# Editing a minibinder against a CarD-like protein

Target, a CarD-like/TRCF RNAP-interacting domain-containing protein from Gemmatimonadaceae (possibly one domain of it): MVPFGPVTLTPLSTITVDGRDVRVTLHTAHDGIEFVGRLFFAESGWSNSGIPDRANFPGRSIDDVLGLVRDLQPEELAQRYRRANAEKRRYHGLRQITLEVLAKVRYMNQVGVSMRTGLLDAEAAHQEMELTEAQMLELVVQMKHLAGVEN

Starting minibinder: MSREEKRRKLNRLLKELKKITAELLAKFIPPDEIDDFFKDDFGDDFDDFVDDFDDFDFDFGDDDDDDDRKAELIRLMEEVLREIIKLLRQ

Predicted structure:
């Protein structure tokens, strides 16, 4: 989905979802075969085009692509926005948990180095490693929950 | 085990962990941005990594048929993580 030509941004509408104004924009570009459009959703006050919808809208021209999305009802646009926003929240959570696990692996290595160089007492180092291990395994449990894999 | 063997095994496990986490997050990361997410190794610079997350464009999540694969990836990650922990605690 790498565009060959320039991206054309076409403002479509502003919808209200859960008390928020959401700008809906169509991004259209030629992919070398055809024009492909995608919806973007930006909340009021955002300076960017926002988060993308999952669907692609192909056509032979920018106007053809626009015709495909012009008839989408405000309720369908709201559904697409809610899905995109929920997926973004899940991604942010998974990203954060992954970063915390990686940081704790690095920390455990640092504790081991401190013990071997005499900067940290061995009993204290083992206690700290045990705590850090428990924290990492709890993060895996949280990751399973957030990814929709309960257990 | 020798210190060199331990280092080689740890590097292999960290590389495997990176691959597993990259595939797991690919469900929510556009393919063209995934390499930027995992540029840094554990022994290297994570700071650039954190700065890239705040504006991440949530794109191209596929359907929910991947739930079984997500579960498998998390289980594999846990197994690799436990081996890393065991190695670090030696």
């Amino acid at each position: 989905m790498v565009p060959f030509g320039p991206v054309t941004l076409t403002p479509l509408s502003t919808i209200t979802v859960d008390g928020r104004d959401v700008r809906v924009t169509l991004h259209t570009a030629h992919d070398g075969i055809e024009f492909v459009g995608r919806l973007f959703f930006a909340e009021s006050g955002w300076s960017n085009s926002g988060i993308p919808d999952r669907a692609n809208f192909p056509g032979r021209s920018i106007d053809d692509v626009l015709g495909l999305v012009r008839d989408l009802q405000p309720e369908e646009l709201a559904q697409r926005y809610r899905r995109a926003n929920a997926e973004k929240r899940r991604y942010h959570g998974l990203r954060q948990i992954t970063l915390e696990v990686l940081a704790k692996v690095r920390y455990m290595n640092q504790v081991g180095v401190s013990m071997r160089t005499g900067l940290l007492d061995a009993e204290a180092a083992h206690q700290e490693m045990e705590l850090t291990e428990a924290q990492m395994l709890e993060l895996v449990v949280q990751m399973k929950h957030l990814a929709g894999v309960e257990n | 085990m020798s210190r060199e063997e331990k280092r080689r095994k740890l590097n292999r496990l960290l590389k495997e962990l990176k691959k597993i986490t990259a595939e797991l997050l690919a469900k929510f990361i556009p393919p063209d941005e995934i390499d930027d997410f995992f540029k840094d190794d554990f022994g290297d610079d994570f700071d650039d990594f954190v700065d890239d997350f705040d504006d991440f464009d949530f794109d191209f999540g596929d359907d929910d048929d991947d739930d079984d694969r997500k579960a498998e990836l998390i289980r594999l990650m846990e197994e690799v993580l436990r081996e890393i922990i065991k190695l670090l605690r030696q």

The site is mostly helical. The binder's first and third helices meet a hydrophobic target surface including Leu94, Leu102, Met136 and Met143, bordered by charged residues such as Arg116, Glu133 and Lys144.

All structures here are computed, and the outcomes are computational predictions rather than measured affinities. Each mutant is compared with the parent, the best design so far.

## I74Q

What does glutamine do at position 74 in helix 3?

Result: The calculation strongly disfavors it. Binder Ile74 rests against target Met143 and Lys144, whereas the mutant cannot be placed reliably. Losing that packing may matter, but the cause is uncertain.

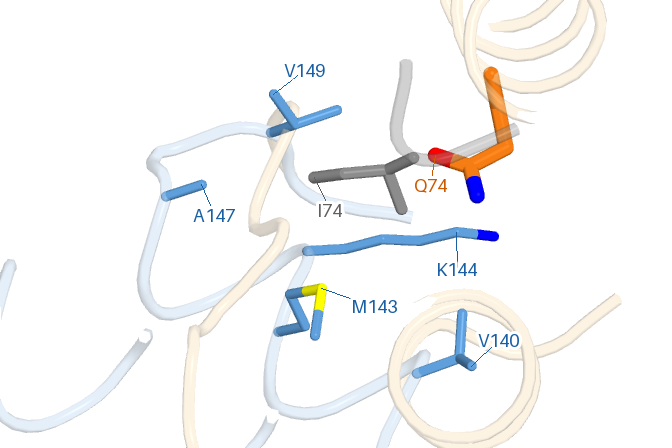
I74Q overlaid on the parent's pose near target Met143 and Lys144, with the old side chain gray, the new orange and target residues blue. Each close-up shows one of several predicted models, with close polar atoms joined by dashes; the text counts only contacts that most of the models share.

## F58M

How does methionine compare with this loop phenylalanine?

Result: It is predicted to weaken binding. Neither side chain keeps a contact with the target, and binder Ile84 gains one with target Val105, so the contacts leave the decline unexplained.

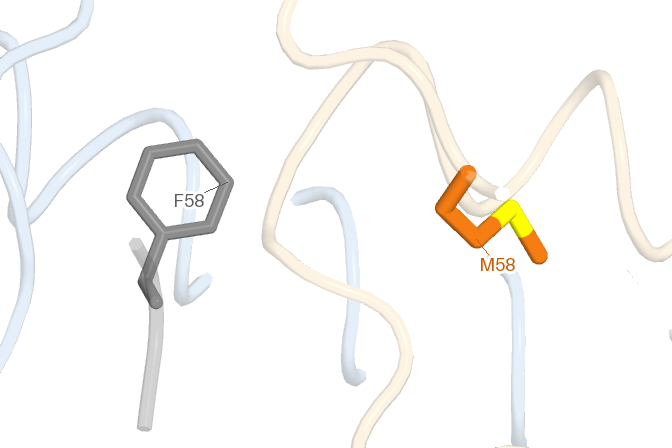
F58M, with no target residue close enough to draw.

## R89K

What follows from exchanging arginine for lysine in helix 3?

Result: The calculation favors R89K, making this the new parent. Binder Arg89 lies against target Met129 and Glu130 and forms a salt bridge with Glu133. Lysine keeps the Met129 contact and pairs with both glutamates, suggesting a better fit to this acidic patch.

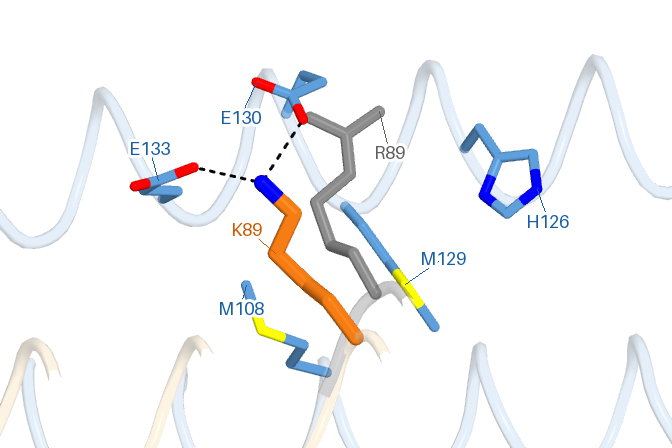
R89K beside target Met129, Glu130 and Glu133.

## D41S and L81E

How does serine in helix 2 fare alongside glutamate in helix 3?

Result: Predicted binding is much weaker. In the parent, binder Asp41 pairs with target Arg95, and binder Leu81 sits against target Val101 and Met136. The mutant has no dependable placement. Burying a charge at 81 is plausibly costly, though neither edit is tested alone.

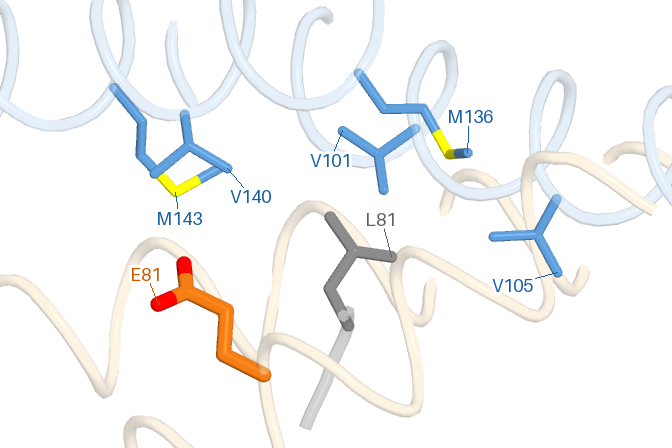
L81E overlaid on the parent's pose near target Val101 and Met136.

## A71R and L88A

What if one helix 3 side chain grows and another shrinks?

Result: The pair is heavily disfavored by the calculation. Binder Arg71 meets target Val149, as alanine does. Binder Leu88 spans target Val105, Met108 and Asn109, but alanine reaches only Met108. That lost packing is a likely contributor, and the binder also loses contacts with target Met136 and Val140.

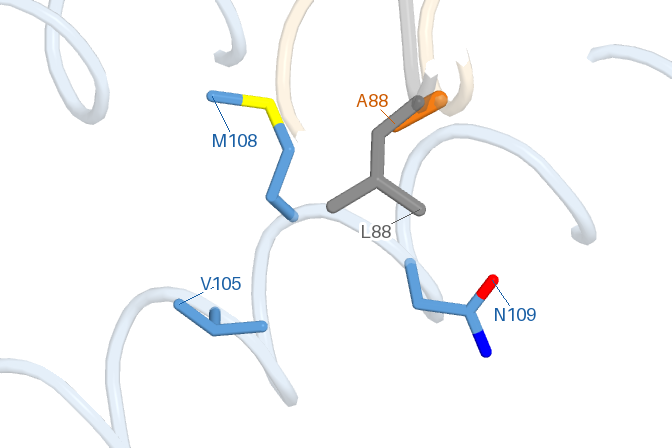
L88A facing target Val105, Met108 and Asn109.

## R3E, I29V and D41I

What comes of editing helix 1, the following loop and helix 2 together?

Result: The combination is predicted to strengthen binding and is carried forward. Binder Glu3 replaces a like-charge encounter with target Arg116 with a salt bridge. Position 29 leaves target Pro52, Arg54 and Glu87 for Arg95. Binder Ile41 gives up aspartate's bridge to target Arg95, lies against Leu102 and Arg106, and makes a backbone hydrogen bond to the latter. The binder also shifts, and no single edit can be credited.

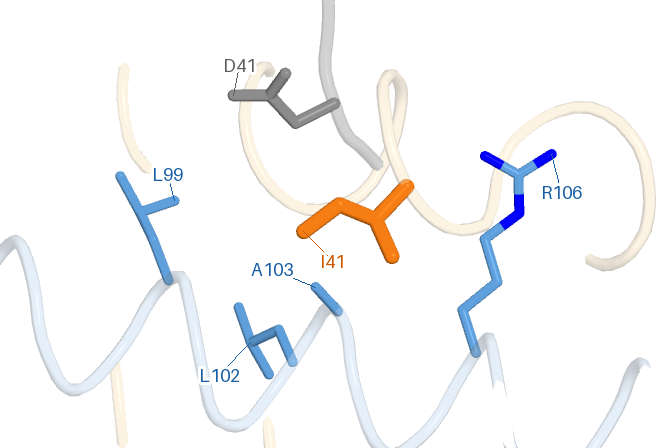
D41I near target Leu102 and Arg106, with the old binder overlaid on the new pose.

## I41Q, D54M and K70A

How do these edits to helix 2, a loop and helix 3 fare?

Result: They greatly weaken predicted binding. Binder Gln41 retains the target Leu102 contact and backbone bond to Arg106, while position 54 stays off the interface. Binder Ala70 loses lysine's packing and hydrogen bond with target Tyr91. Salt bridges to target Arg116 and Glu87 also vanish, so the cause may be distributed.

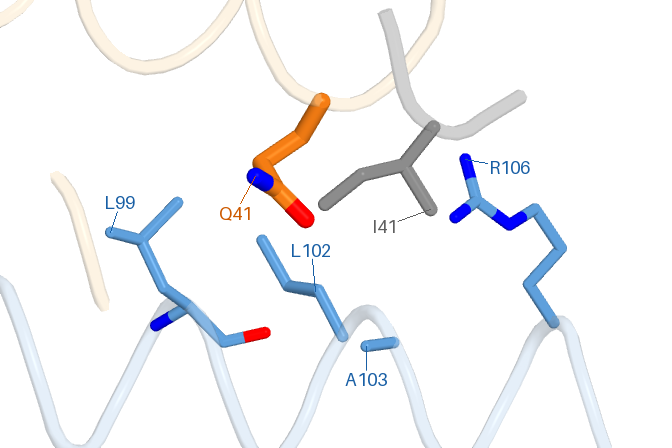
I41Q near target Leu99, Leu102 and Arg106.

## L17F, F28L and K89Q

What happens when two helix 1 residues change size and position 89 loses its charge?

Result: The calculation disfavors this mutant. In a shifted pose, binder Phe17 adds target Val101 to its Leu102 contact. Binder Leu28 only grazes the area around target Tyr91 where phenylalanine nestles. Binder Gln89 trades lysine's salt bridges for a hydrogen bond to target Glu133. Either loss could outweigh the added packing.

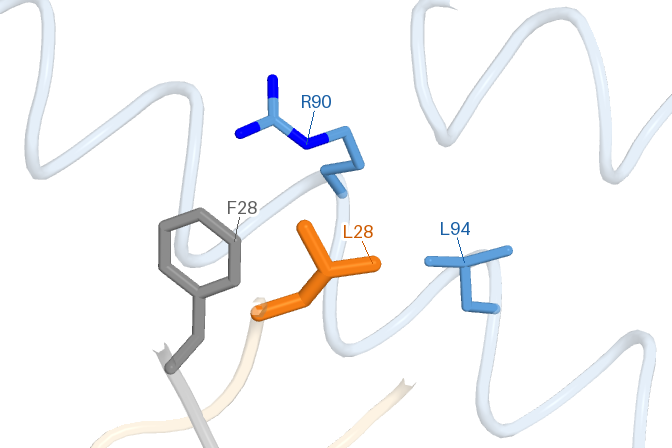
F28L near target Arg90 and Leu94, with the old binder overlaid on the new pose.

## K89L

What does leucine do at the end of helix 3?

Result: Binding is predicted to weaken. Binder Leu89 contacts target Met129 and makes a backbone hydrogen bond to His126, but cannot pair with Glu130 and Glu133 as lysine does. This patch appears to prefer a positive charge.

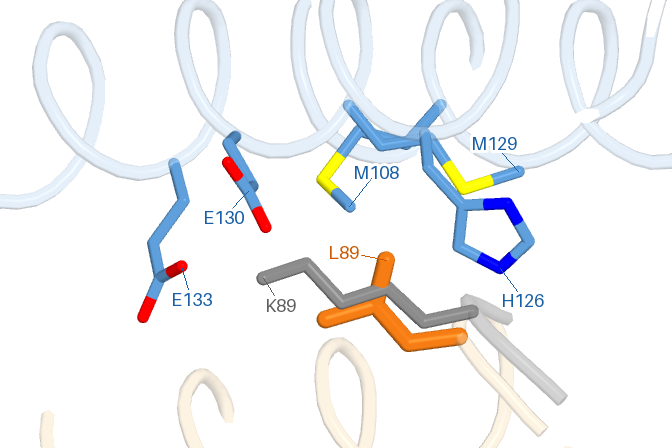
K89L among target His126, Met129, Glu130 and Glu133.

## D45Q, F56Y and E78D

How do two loop edits combine with a shorter acid in helix 3?

Result: Predicted binding is essentially unchanged, and the parent stays. Binder position 45 remains marginal and 56 remains off the interface. Binder Asp78 preserves glutamate's contact with target Val140 and bridge to Lys144, suggesting that either acid can serve.

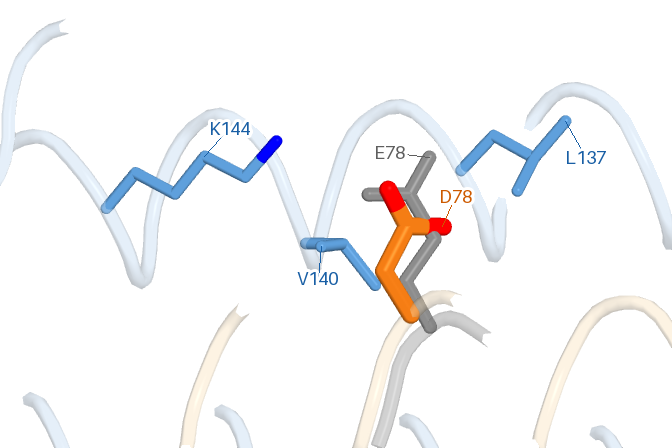
E78D beside target Val140 and Lys144.

## F42W

What does a larger ring do in the loop after helix 2?

Result: F42W is disfavored by the calculation. Binder Phe42 contacts target Leu102, Val105 and Arg106, whereas tryptophan misses Leu102. Helix 1 loses contacts too, so the extra bulk may disturb how the binder sits.

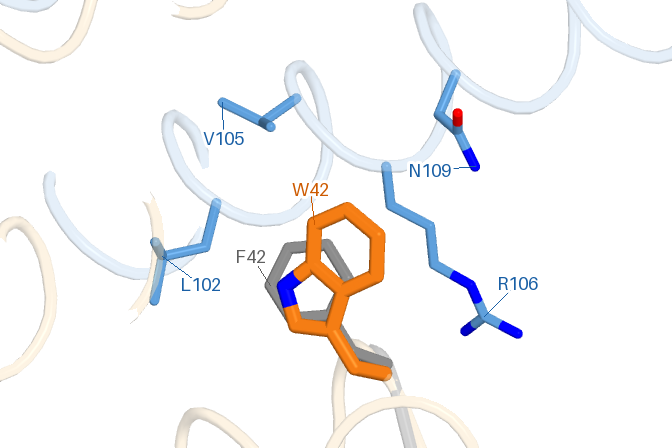
F42W near target Leu102, Val105 and Arg106.

## L10F and K27R

What do phenylalanine and arginine bring to helix 1?

Result: Together they are predicted to strengthen binding, and the mutant becomes the parent. Binder Leu10 merely brushes target Asn109, while phenylalanine settles against Val105 and Asn109. Binder Arg27 has no lasting contact, shedding lysine's bridge to target Glu87 and its proximity to the like-charged Arg54. Fuller packing and reduced repulsion could both contribute.

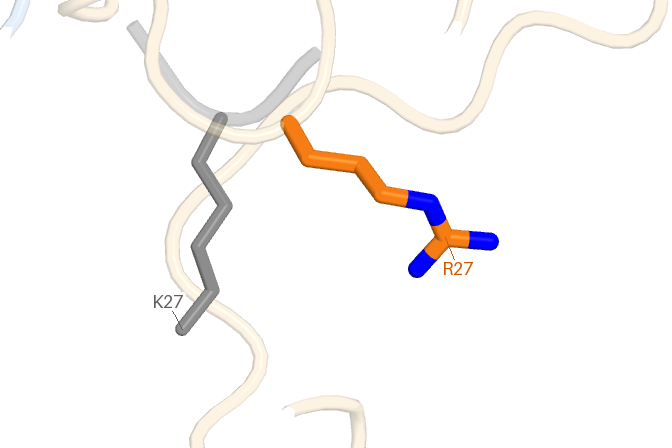
K27R, with no target residue close enough to draw.

## F28L and P31F

What if phenylalanine is removed from helix 1 and introduced in helix 2?

Result: The calculation disfavors the pair. Binder Phe28 lies among target Arg90, Tyr91, Leu94 and Ala147, but leucine keeps only Leu94. Binder Phe31 loses proline's contacts with target Arg38 and Pro52, and the pose moves. Both positions lose packing, which probably explains the decline.

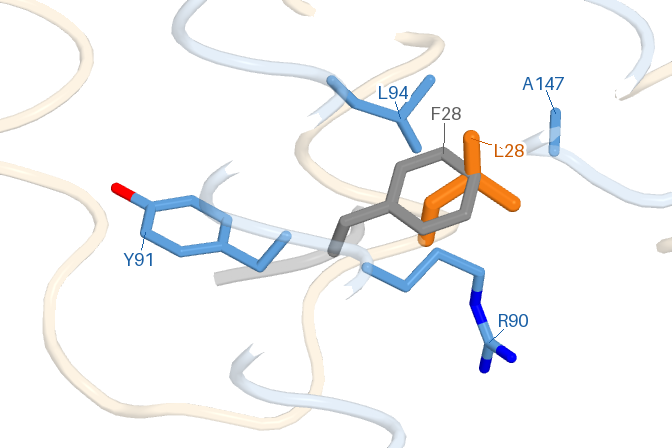
F28L near target Arg90, Tyr91, Leu94 and Ala147.

## E3Q

How does a neutral amide compare with this helix 1 acid?

Result: Predicted binding stays about level, and the edit is not kept. Binder Gln3 replaces the salt bridge to target Arg116 with a hydrogen bond and packing, so a negative charge seems unnecessary here.

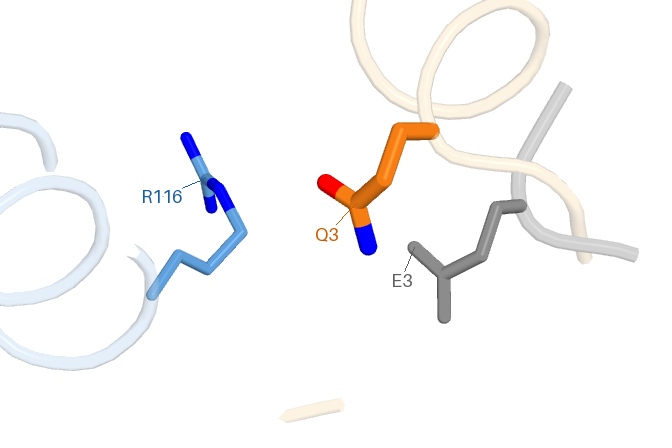
E3Q beside target Arg116.

## F28Q, P30V and I74D

What follows from polar residues in helices 1 and 3, plus valine in a loop?

Result: A large loss of binding is predicted. Binder Gln28 only skims the target surface around Tyr91 and Leu94. Binder Val30 loses proline's contacts with target Lys88 and Tyr91, and binder Asp74 loses isoleucine's with target Lys144 and Val149. The pose shifts, and these losses probably compound.

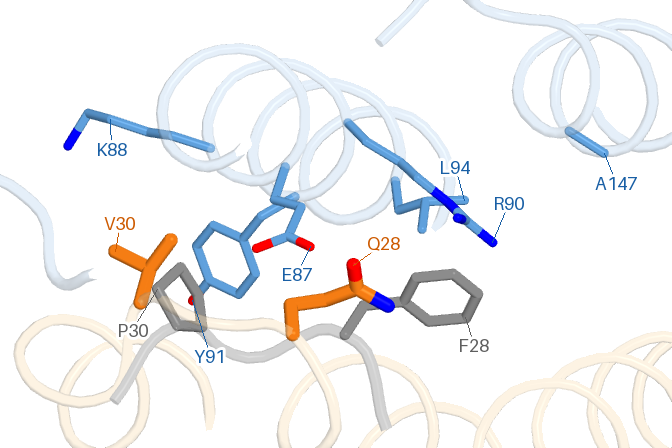
F28Q and P30V near target Lys88, Arg90, Tyr91 and Leu94.

## T21S, D62S and I74E

How do serines in helix 1 and a loop combine with glutamate in helix 3?

Result: The calculation has no clear preference, so the parent stands. Binder Ser21 loosens the contact with target Thr98, and binder Ser62 exchanges a salt bridge to target Arg54 for a backbone hydrogen bond. Binder Glu74 rests on target Met143 instead of Lys144 and Val149. Position 74 can therefore be polar in this setting, despite the earlier glutamine result.

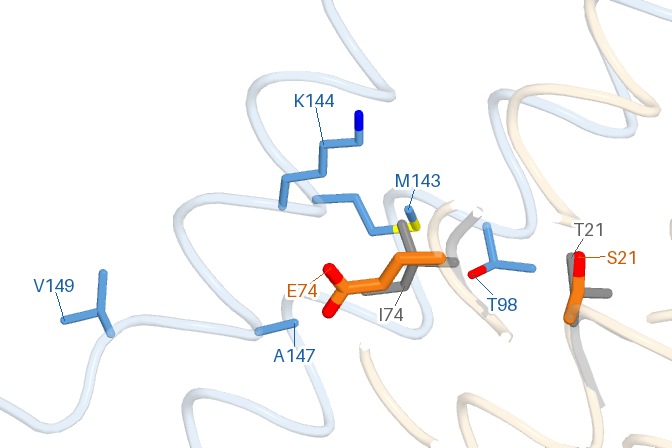
I74E and T21S near target Met143, Lys144 and Thr98.

## L14E and I41M

What do glutamate in helix 1 and methionine in helix 2 change?

Result: Binding is predicted to be much the same, and neither edit is retained. Binder Glu14 replaces faint contacts with target Leu102 and Val105 with a bridge to Arg106. Binder Ile41 by now only brushes target Leu99, so methionine's lack of contact probably costs little.

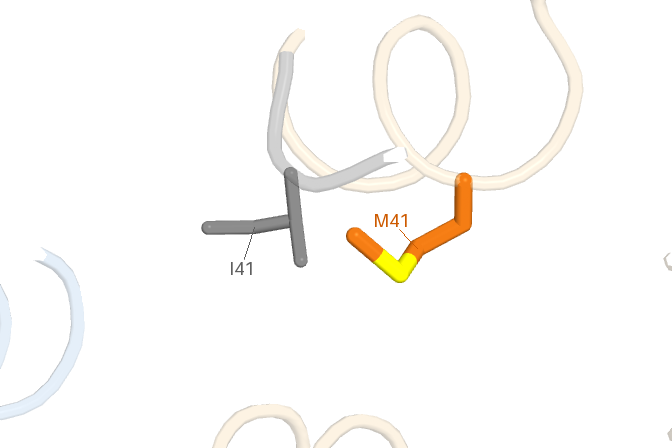
I41M, with no target residue close enough to draw.

## L81M and R82L

How does helix 3 respond to these neighboring edits?

Result: The calculation rates mutant and parent about equally, and the parent remains. Binder Met81 keeps target Met136 and exchanges Val101 for Val140, while binder Leu82 meets target Leu137 more lightly than arginine does. Preserved hydrophobic packing at 81 may explain the tolerance.

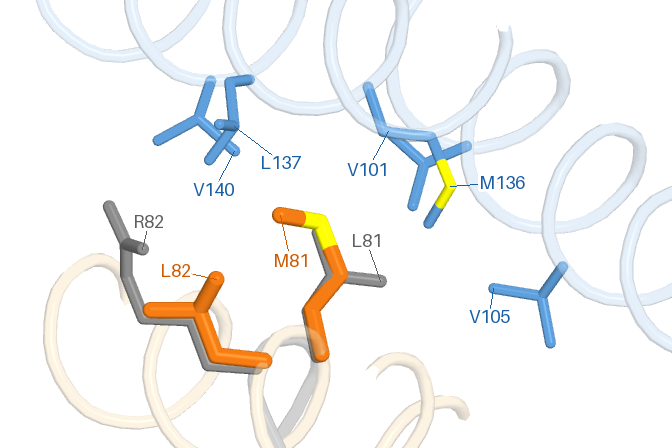
L81M and R82L near target Val101, Met136, Leu137 and Val140.

## The resulting design

The best design carries R3E, L10F, K27R, I29V, D41I and R89K. It is predicted to bind much more strongly than the start, with a confidently modelled interface.

Final sequence: MSEEEKRRKFNRLLKELKKITAELLARFVPPDEIDDFFKDIFGDDFDDFVDDFDDFDFDFGDDDDDDDRKAELIRLMEEVLREIIKLLKQ

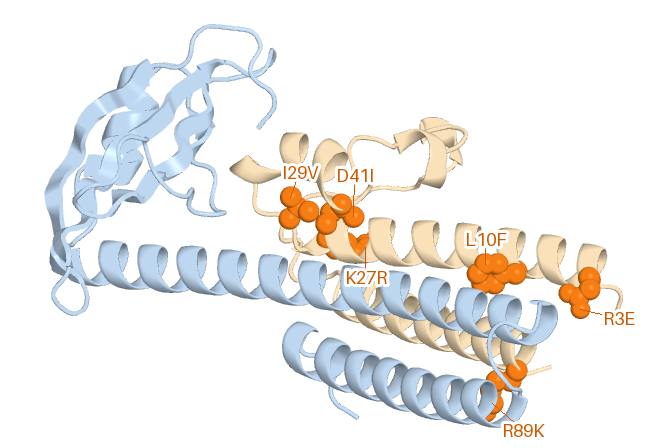
The final complex, with the target pale blue, the binder pale orange and side chains that differ from the start as orange spheres.

## What this target wants

The predictions favor broad hydrophobic packing from helices 1 and 3. Binder Phe10 and Leu88 cover target Val105, Met108 and Asn109, binder Phe28 sits by target Tyr91 and Leu94, and leucine or methionine at 81 meets target Met136. Binder Leu17, Leu25, Met77 and Ile85 complete this surface, and prolines 30 and 31 extend it. Much of this evidence comes from combined edits.

Around the edges, the predictions favor lysine at 89 facing target Glu130 and Glu133. They accept glutamate or glutamine at 3 by target Arg116, and either acid at 78 by target Lys144. Isoleucine suits 74, although glutamate is tolerated in one combination.

The calculations argue against Gln74, Trp42, Leu89 and Met58, each tested alone. Less directly, they advise against shrinking the side chains at 28 or 88, or placing an acid at 81.